The target is a WG repeat-containing protein from a Bacteroidales bacterium, possibly just one domain of it. The binding site is a patch of strands and loops that mixes nonpolar and charged side chains, and the binder is a 77-residue miniprotein.

Target sequence: MKNLTLFQNPTTYKFGFKDEEGNVVIDAVYDSCMEFSEGLAACSVDAKWGFIDESGKRVIAFDYFRVGSFRHGVAAINRNNSWGYIDRDGKYVIKPVYSLANDFRRDGDGNINAIVAKPDGCEMREYVIDGDGKVIDKL

Starting binder: SNRTRIEFSIYRFIRTDKETGKKVLGLLLYGELLVDKPNLTIKEIKEYVAKGKEIAEKIKKELGLPKDSPILVNVIN

Predicted starting complex, target first:
């Protein structure tokens, strides 16, 4: 698979993707895009976010207010002003329940986790969740 | 990336949205800590977050912000 790089059409200001040779692979039709991560790129049309594959096929519907990038098979998504996580098929790994959600990452001990936040009483509390969405620590 | 960025954001309440009933928050101050180490352990993150929150609480007091003004933390590798 060729490395696809983001480009912006200088007339329409829309985003698409080119290969390493400069050939347009995905036409510049998106209002915003993030770089490809794990074979999927977050893109938006009319303030709604979804994901495309490297052929430009919309594999996750453009229905989210905001999204993160795919890391370790999951991506953060915001729906109805709450964050959750989806898998590559767009199915919830964690239903939207958080006020903030980081991308998943591999920590210094080699474990996959993410930092999320939600209200706890009168304060906002940060939690560490594992890949199954289980709370494993508090910050 | 060979660095971890830990962002601290102090918000204040602006108003309750009449149509949704949800709180509208405004970002008041933003700060970040850059650590020359990727992939921090949870223990390391807890240490940096505790220090950053201590500073942010002092700033909230200096600005006269309510105790419940949120301090939001974001960790980026």
């Amino acid at each position: 698979m060729k490395n696809l790089t983001l480009f912006q059409n200088p007339t329409t200001y829309k985003f698409g993707f080119k290969d390493e040779e400069g050939n347009v692979v995905i036409d510049a039709v998106y209002d915003s895009c993030m770089e490809f991560s794990e074979g999927l790129a977050a893109c938006s049309v009319d303030a709604k976010w979804g994901f495309i594959d490297e052929s430009g096929k919309r594999v996750i519907a453009f229905d989210y207010f905001r999204v993160g990038s795919f890391r370790h098979g999951v991506a953060a998504i915001n729906r109805n002003n709450s964050w959750g996580y989806i898998d590559r098929d767009g199915k919830y790994v964690i239903k939207p329940v958080y006020s903030l959600a980081n991308d998943f990452r591999r920590d210094g001990d080699g474990n996959i986790n993410a930092i999320v936040a939600k209200p706890d009483g009168c304060e906002m509390r940060e939690y560490v969740i594992d890949g199954d969405g289980k709370v494993i620590d508090k910050l | 990336s060979n660095r971890t960025r830990i962002e601290f954001s102090i918000y204040r309440f602006i108003r309750t949205d009449k149509e949704t009933g949800k709180k509208v928050l405004g970002l008041l101050l933003y700060g970040e800590l850059l650590v020359d180490k990727p992939n921090l352990t949870i223990k390391e993150i807890k240490e940096y977050v505790a220090k950053g929150k201590e500073i942010a609480e002092k700033i909230k007091k200096e600005l006269g912000l309510p105790k419940d003004s949120p301090i939001l933390v974001n960790v980026i590798n």

At the start, the binder's helix lies against target I115, V128, D137 and L139, the loop before it meets R105 and G108, and its third strand reaches L100, N102, M124 and E126. Throughout, residues numbered above 77 are the target's and the rest are the binder's.

All structures and binding changes here come from computer prediction, not measurement. Each variant is built on and compared with the template, the best design so far, and its edits carry forward only if it becomes the new template.

## Variant 1: I42L+N74E

I42L+N74E comes out about level in the prediction. In the helix, leucine keeps I42's contact with target V128 but loses D137. On the third strand, glutamate gives up N74's hydrogen bond to N102. New contacts with E123 and M124 may offset these losses and those at V73 and V75.

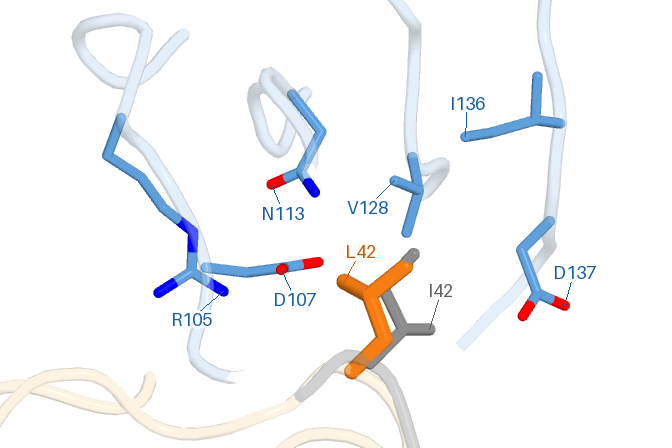
I42L beside target V128 and D137, with the old side chain gray, the new one orange and target residues blue. The close-ups each come from a single predicted structure, whose polar contacts are dashed; only those that persist from model to model count as bonds in the text.

## Variant 2: N39S

N39S is expected to make little difference. This loop position trades a backbone hydrogen bond with target G108 for contact with D107, apparently an even exchange.

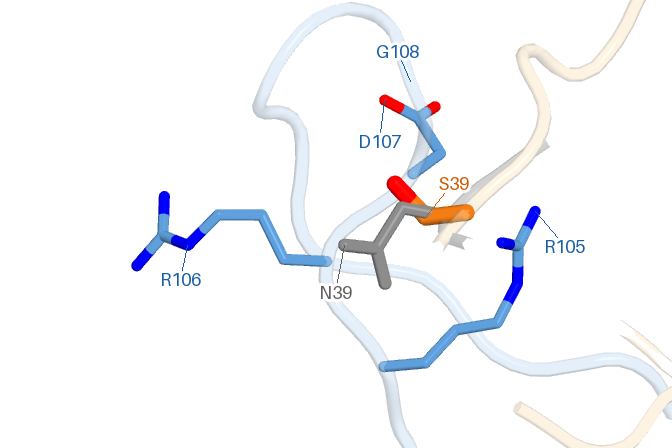
N39S near target D107 and G108.

## Variant 3: I42R

I42R comes out behind in the prediction, and the binder can no longer be placed reliably. Isoleucine rests against target V128 and D137. Arginine might seem a partner for the aspartate, but a long, charged side chain probably fits poorly against the valine.

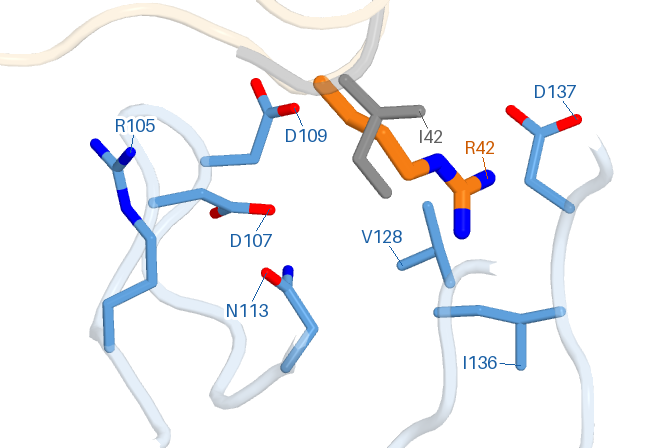
I42R with target R105, V128 and D137.

## Variant 4: I45W+K46N

I45W+K46N is expected to hurt badly, and its binding position is uncertain. In the template's helix, I45 nestles against target I115 and L139, while K46 forms a salt bridge with D137. Tryptophan may be too bulky and asparagine lacks the charge, but their effects cannot be separated.

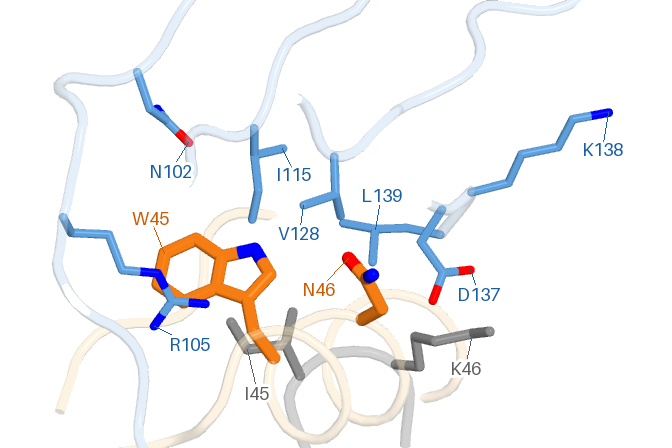
I45W+K46N laid onto the earlier design's pose, near target I115, D137 and L139.

## Variant 5: K22Q

K22Q leaves the prediction essentially unchanged. This second-strand lysine only grazes target N80 and N81, and glutamine makes no lasting contact, so little seems to be at stake.

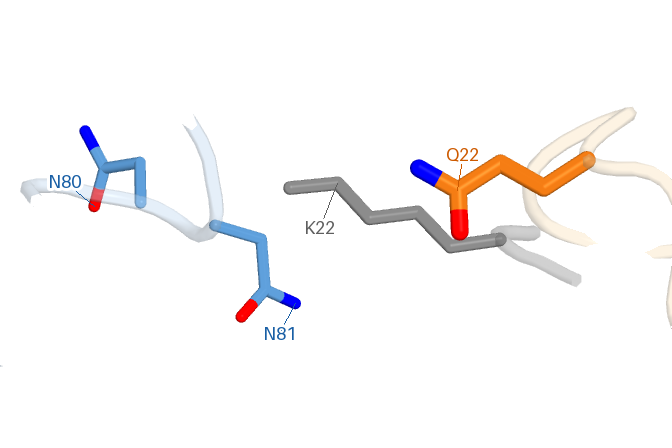
K22Q near target N80 and N81.

## Variant 6: V75I

With V75I, the prediction holds steady. Both side chains lean on target I115 from the third strand, and isoleucine's extra carbon finds no new partner.

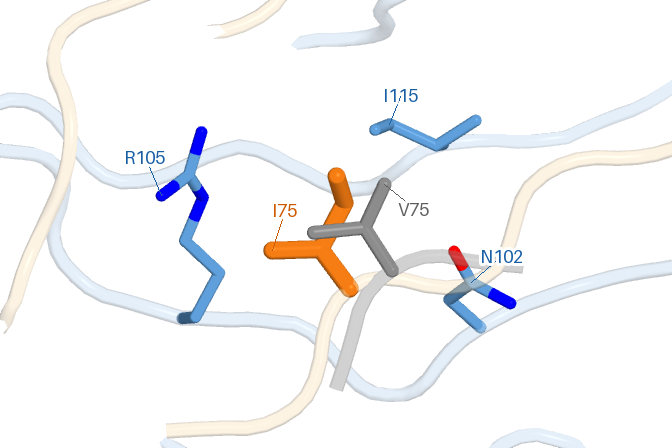
V75I beside target I115.

## Variant 7: N77E

N77E comes out ahead in the prediction and becomes the template. The binder's terminal asparagine only brushes target R105, whereas glutamate forms a salt bridge with it. Putting a negative charge within reach of that arginine is the likely source of the gain.

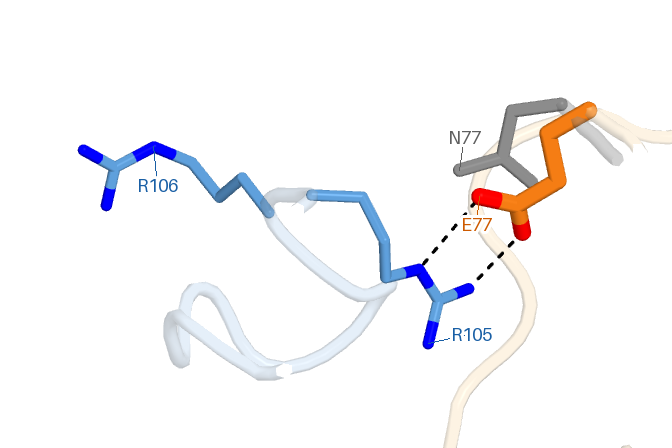
N77E with target R105 and R106.

## Variant 8: I42L

On the new template, I42L alone is expected to hurt. As before, leucine keeps target V128 and loses D137. The two side chains are equally large and similarly nonpolar, so branching probably matters here. The level outcome of variant 1 involved another template and an accompanying edit.

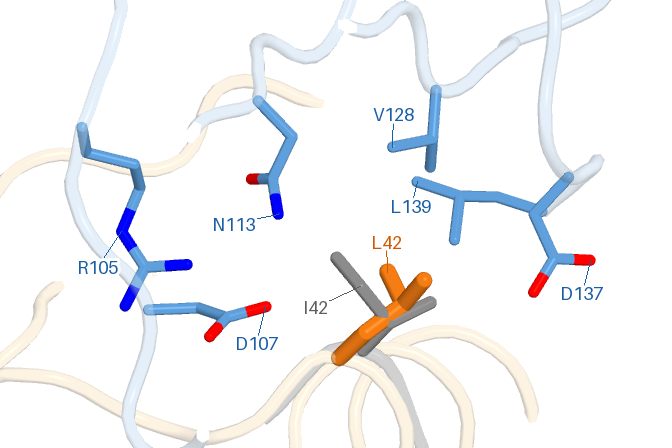
I42L near target V128, D137 and L139.

## Variant 9: L40F+I45V+N74D

L40F+I45V+N74D falls far behind in the prediction. F40 keeps the loop's backbone bonds to target R105 and G108, V45 still meets I115 and L139, and D74 still bonds to N102. However, position 74 leaves L100, and D68, V73 and V75 lose contacts too. Looser packing along the third strand may contribute, though no single edit can be blamed.

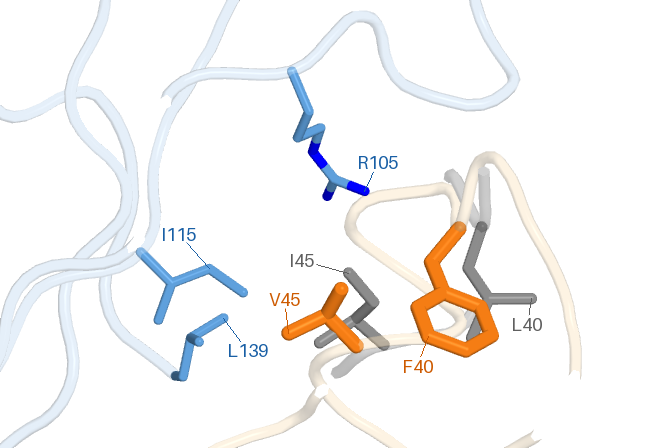
L40F+I45V with target R105, I115 and L139.

## Variant 10: N39E+I42N+V73N

A large setback is predicted for N39E+I42N+V73N. E39 adds contact with target R106, and N42 hydrogen-bonds to R105 and D107 while still touching V128. But N73 loses valine's contact with E126, the binder shifts, and I45 and K46 lose contact with L139 and D137, respectively. The new polar bonds apparently cannot make up for the disturbed fit.

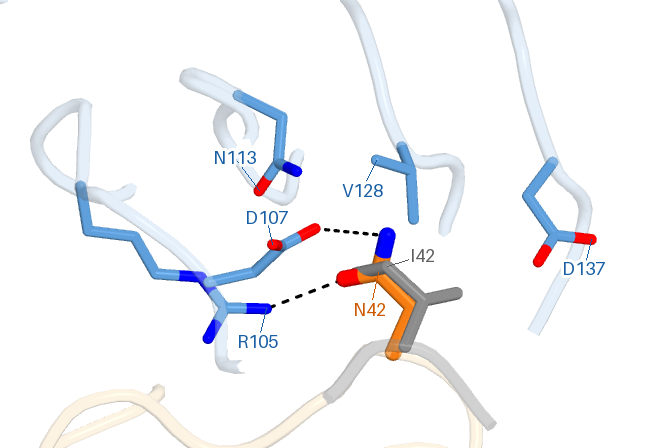
I42N among target R105, D107 and V128.

## Variant 11: V35T+K53R

V35T+K53R is expected to help, and both edits enter the template. Loop position 35 has no lasting target contact either way. In the helix, arginine loses K53's salt bridge to target E126 and only skims E123, so direct contacts do not explain the gain. A subtle resettling might: N39 bonds to the R106 backbone, P70 meets E123 and L72 reaches E126, although some contacts with D137 and C122 disappear.

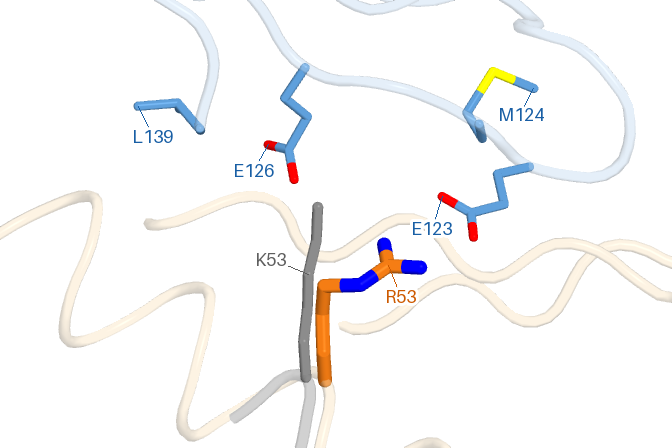
K53R near target E123 and E126.

## Variant 12: K46L+I71G+N74H

The prediction puts K46L+I71G+N74H well behind. L46 keeps target L139 but cannot form a salt bridge with D137, and G71 loses a faint touch on M124. H74 bonds to N102 and E126 but leaves L100. That lost packing could matter, as could a flexible glycine in the third strand, but neither is isolated.

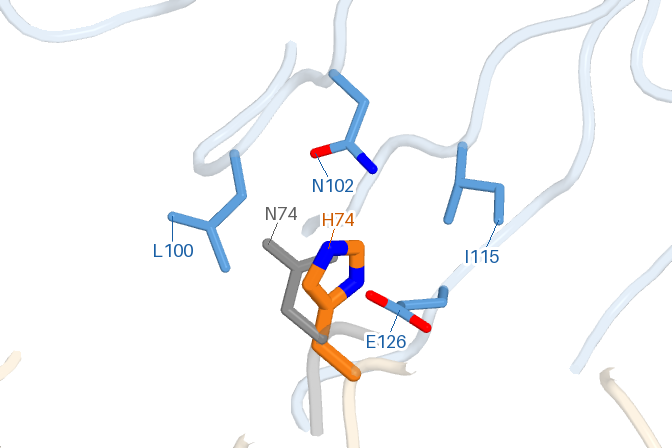
N74H with target L100, N102 and E126.

## Variant 13: L40F+L72F

L40F+L72F is expected to hurt considerably. F40 again preserves the loop's backbone bonds. L72 sits among target L100, A117, M124 and E126, whereas phenylalanine reaches only E123 and M124, and nearby N74 loses its bond to N102. The ring probably does not fit leucine's niche, although L40F, also present in variant 9, may share responsibility.

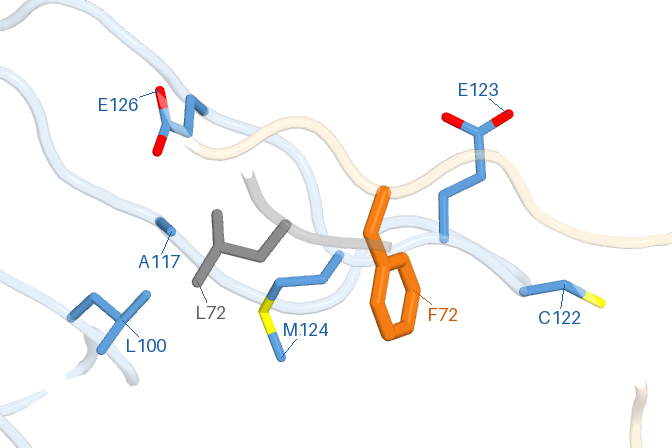
L72F among target L100, A117, M124 and E126.

## Variant 14: N74L

N74L comes out far behind in the prediction. Asparagine touches target L100 and hydrogen-bonds to N102. Leucine, similar in size but nonpolar, does neither, and I45 also loses I115. This single edit suggests that position 74 suits a polar side chain, even though glutamate was tolerated without the N102 bond in variant 1.

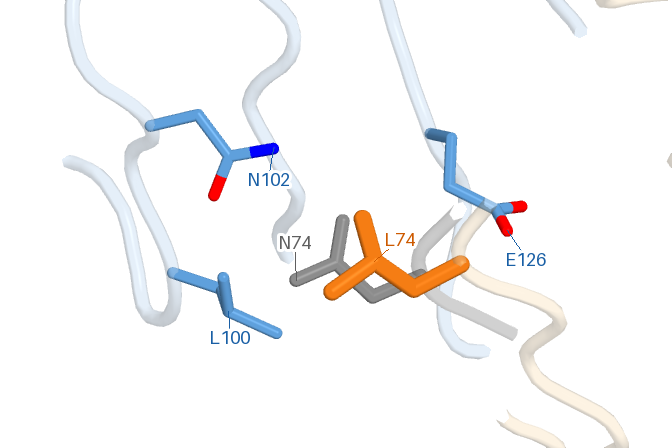
N74L near target L100, N102 and E126.

## Variant 15: N39G+V49I+P70A

N39G+V49I+P70A moves ahead in the prediction and becomes the template. G39 keeps the backbone bond to target G108 but loses the bond to R106. In the helix, the longer I49 settles against L139, which valine hardly reached and I45 now leaves. A70 retains proline's contact with E123. The first strand also engages, with F13 on M124, R15 on C122 and T16 backbone-bonded to G121. This broader interface plausibly explains the gain.

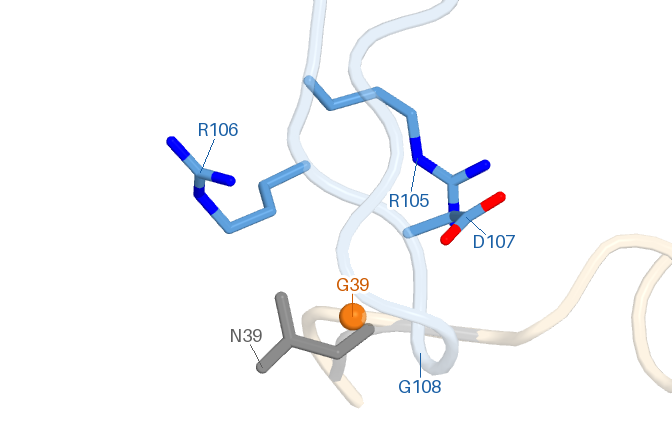
N39G beside target R106 and G108.

## Variant 16: T16I+L34P+D36N

T16I+L34P+D36N is expected to hurt substantially. I16 loses threonine's packing and backbone bond with target G121. Positions 34 and 36 make no lasting target contact before or after, but proline may distort the second strand, where L28 and Y30 lose M124 and L100. New bonds from R15 to the target backbone apparently do not compensate.

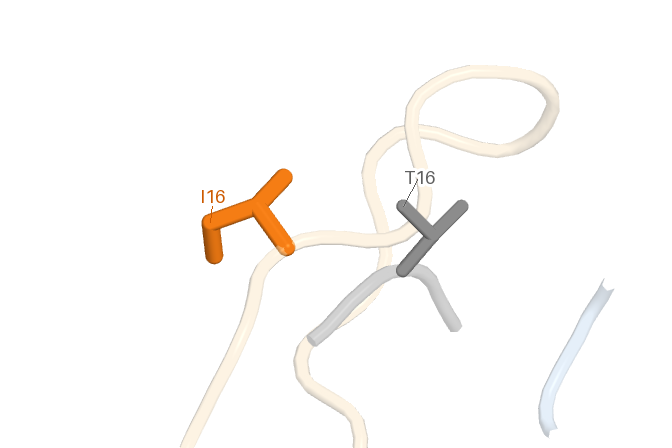
T16I with the old binder laid onto the new pose, and no target residue close enough to draw.

## Variant 17: G39N

Reverting with G39N is expected neither to help nor to hurt. Asparagine restores the bond to the target R106 backbone and keeps the one to G108. The gain in variant 15 therefore probably comes from V49I, P70A or both.

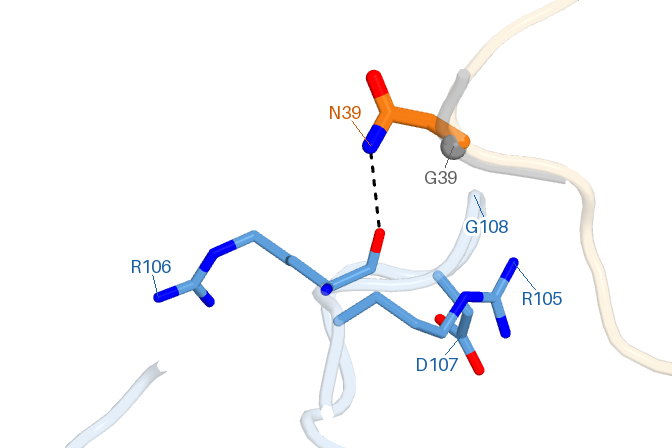
G39N beside target R106 and G108.

## Variant 18: L28F+Y30V

L28F+Y30V lands a long way behind in the prediction. On the second strand, L28 touches target M124 and Y30 touches L100, and neither replacement holds its contact. R15 and T16 also let go, while R53 gains a salt bridge with E126. Phenylalanine may be too large or valine too short, and the pair does not reveal which.

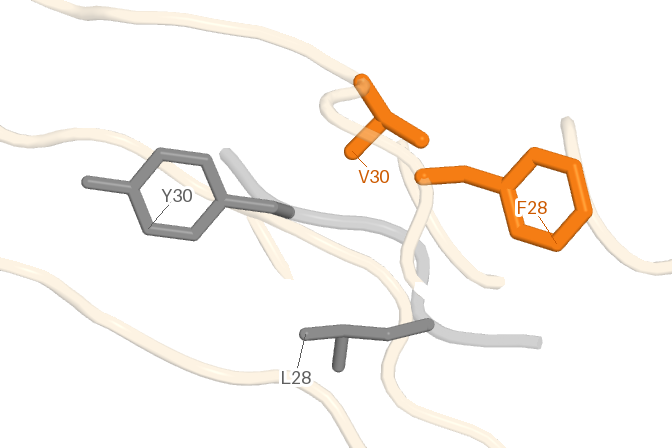
L28F+Y30V with the old binder laid onto the new pose, and no target residue close enough to draw.

## Variant 19: K46V

K46V comes out roughly even in the prediction. Valine loses the salt bridge to target D137 and most of the contact with L139. That bridge thus seems dispensable here, which points suspicion toward the other edits in variants 4 and 12.

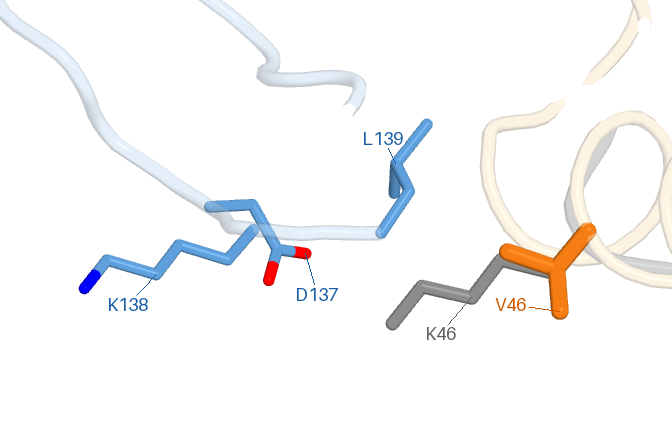
K46V near target D137 and L139.

## What the target wants

The best design is variant 15, carrying V35T, N39G, V49I, K53R, P70A and N77E. It comes out far ahead of the start in the prediction, with a confidently modelled interface.

Final binder: SNRTRIEFSIYRFIRTDKETGKKVLGLLLYGELLTDKPGLTIKEIKEYIAKGREIAEKIKKELGLPKDSAILVNVIE

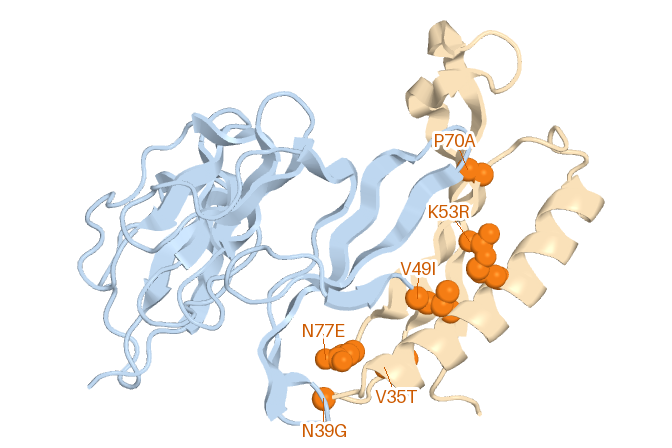
The final complex, with the target pale blue, the binder pale orange and side chains that differ from the start as orange spheres.

The predictions favor closely fitted nonpolar side chains along the binder's helix: I42 against target V128, I45 against I115 and I49 against L139. On the strands, they favor keeping L72 in its niche, F13 and L28 on M124, and Y30 on L100, although the evidence for these comes from contacts and combined edits.

The clearest polar preferences are an acidic residue at 77 facing target R105 and asparagine at 74 beside N102. Backbone bonds from binder positions 39 and 40 to G108 and R105, and from 16 to G121, hold the edges. Positions 22, 39, 46 and 75 tolerate the single substitutions tried.

The predictions argue against arginine or leucine at 42 and leucine at 74. Less certainly, they discourage large rings at 28, 40, 45 and 72, and glycine or proline introduced into the strands. Above all, they favor preserving the overall fit, since added hydrogen bonds or salt bridges repeatedly fail to rescue variants that lose packing.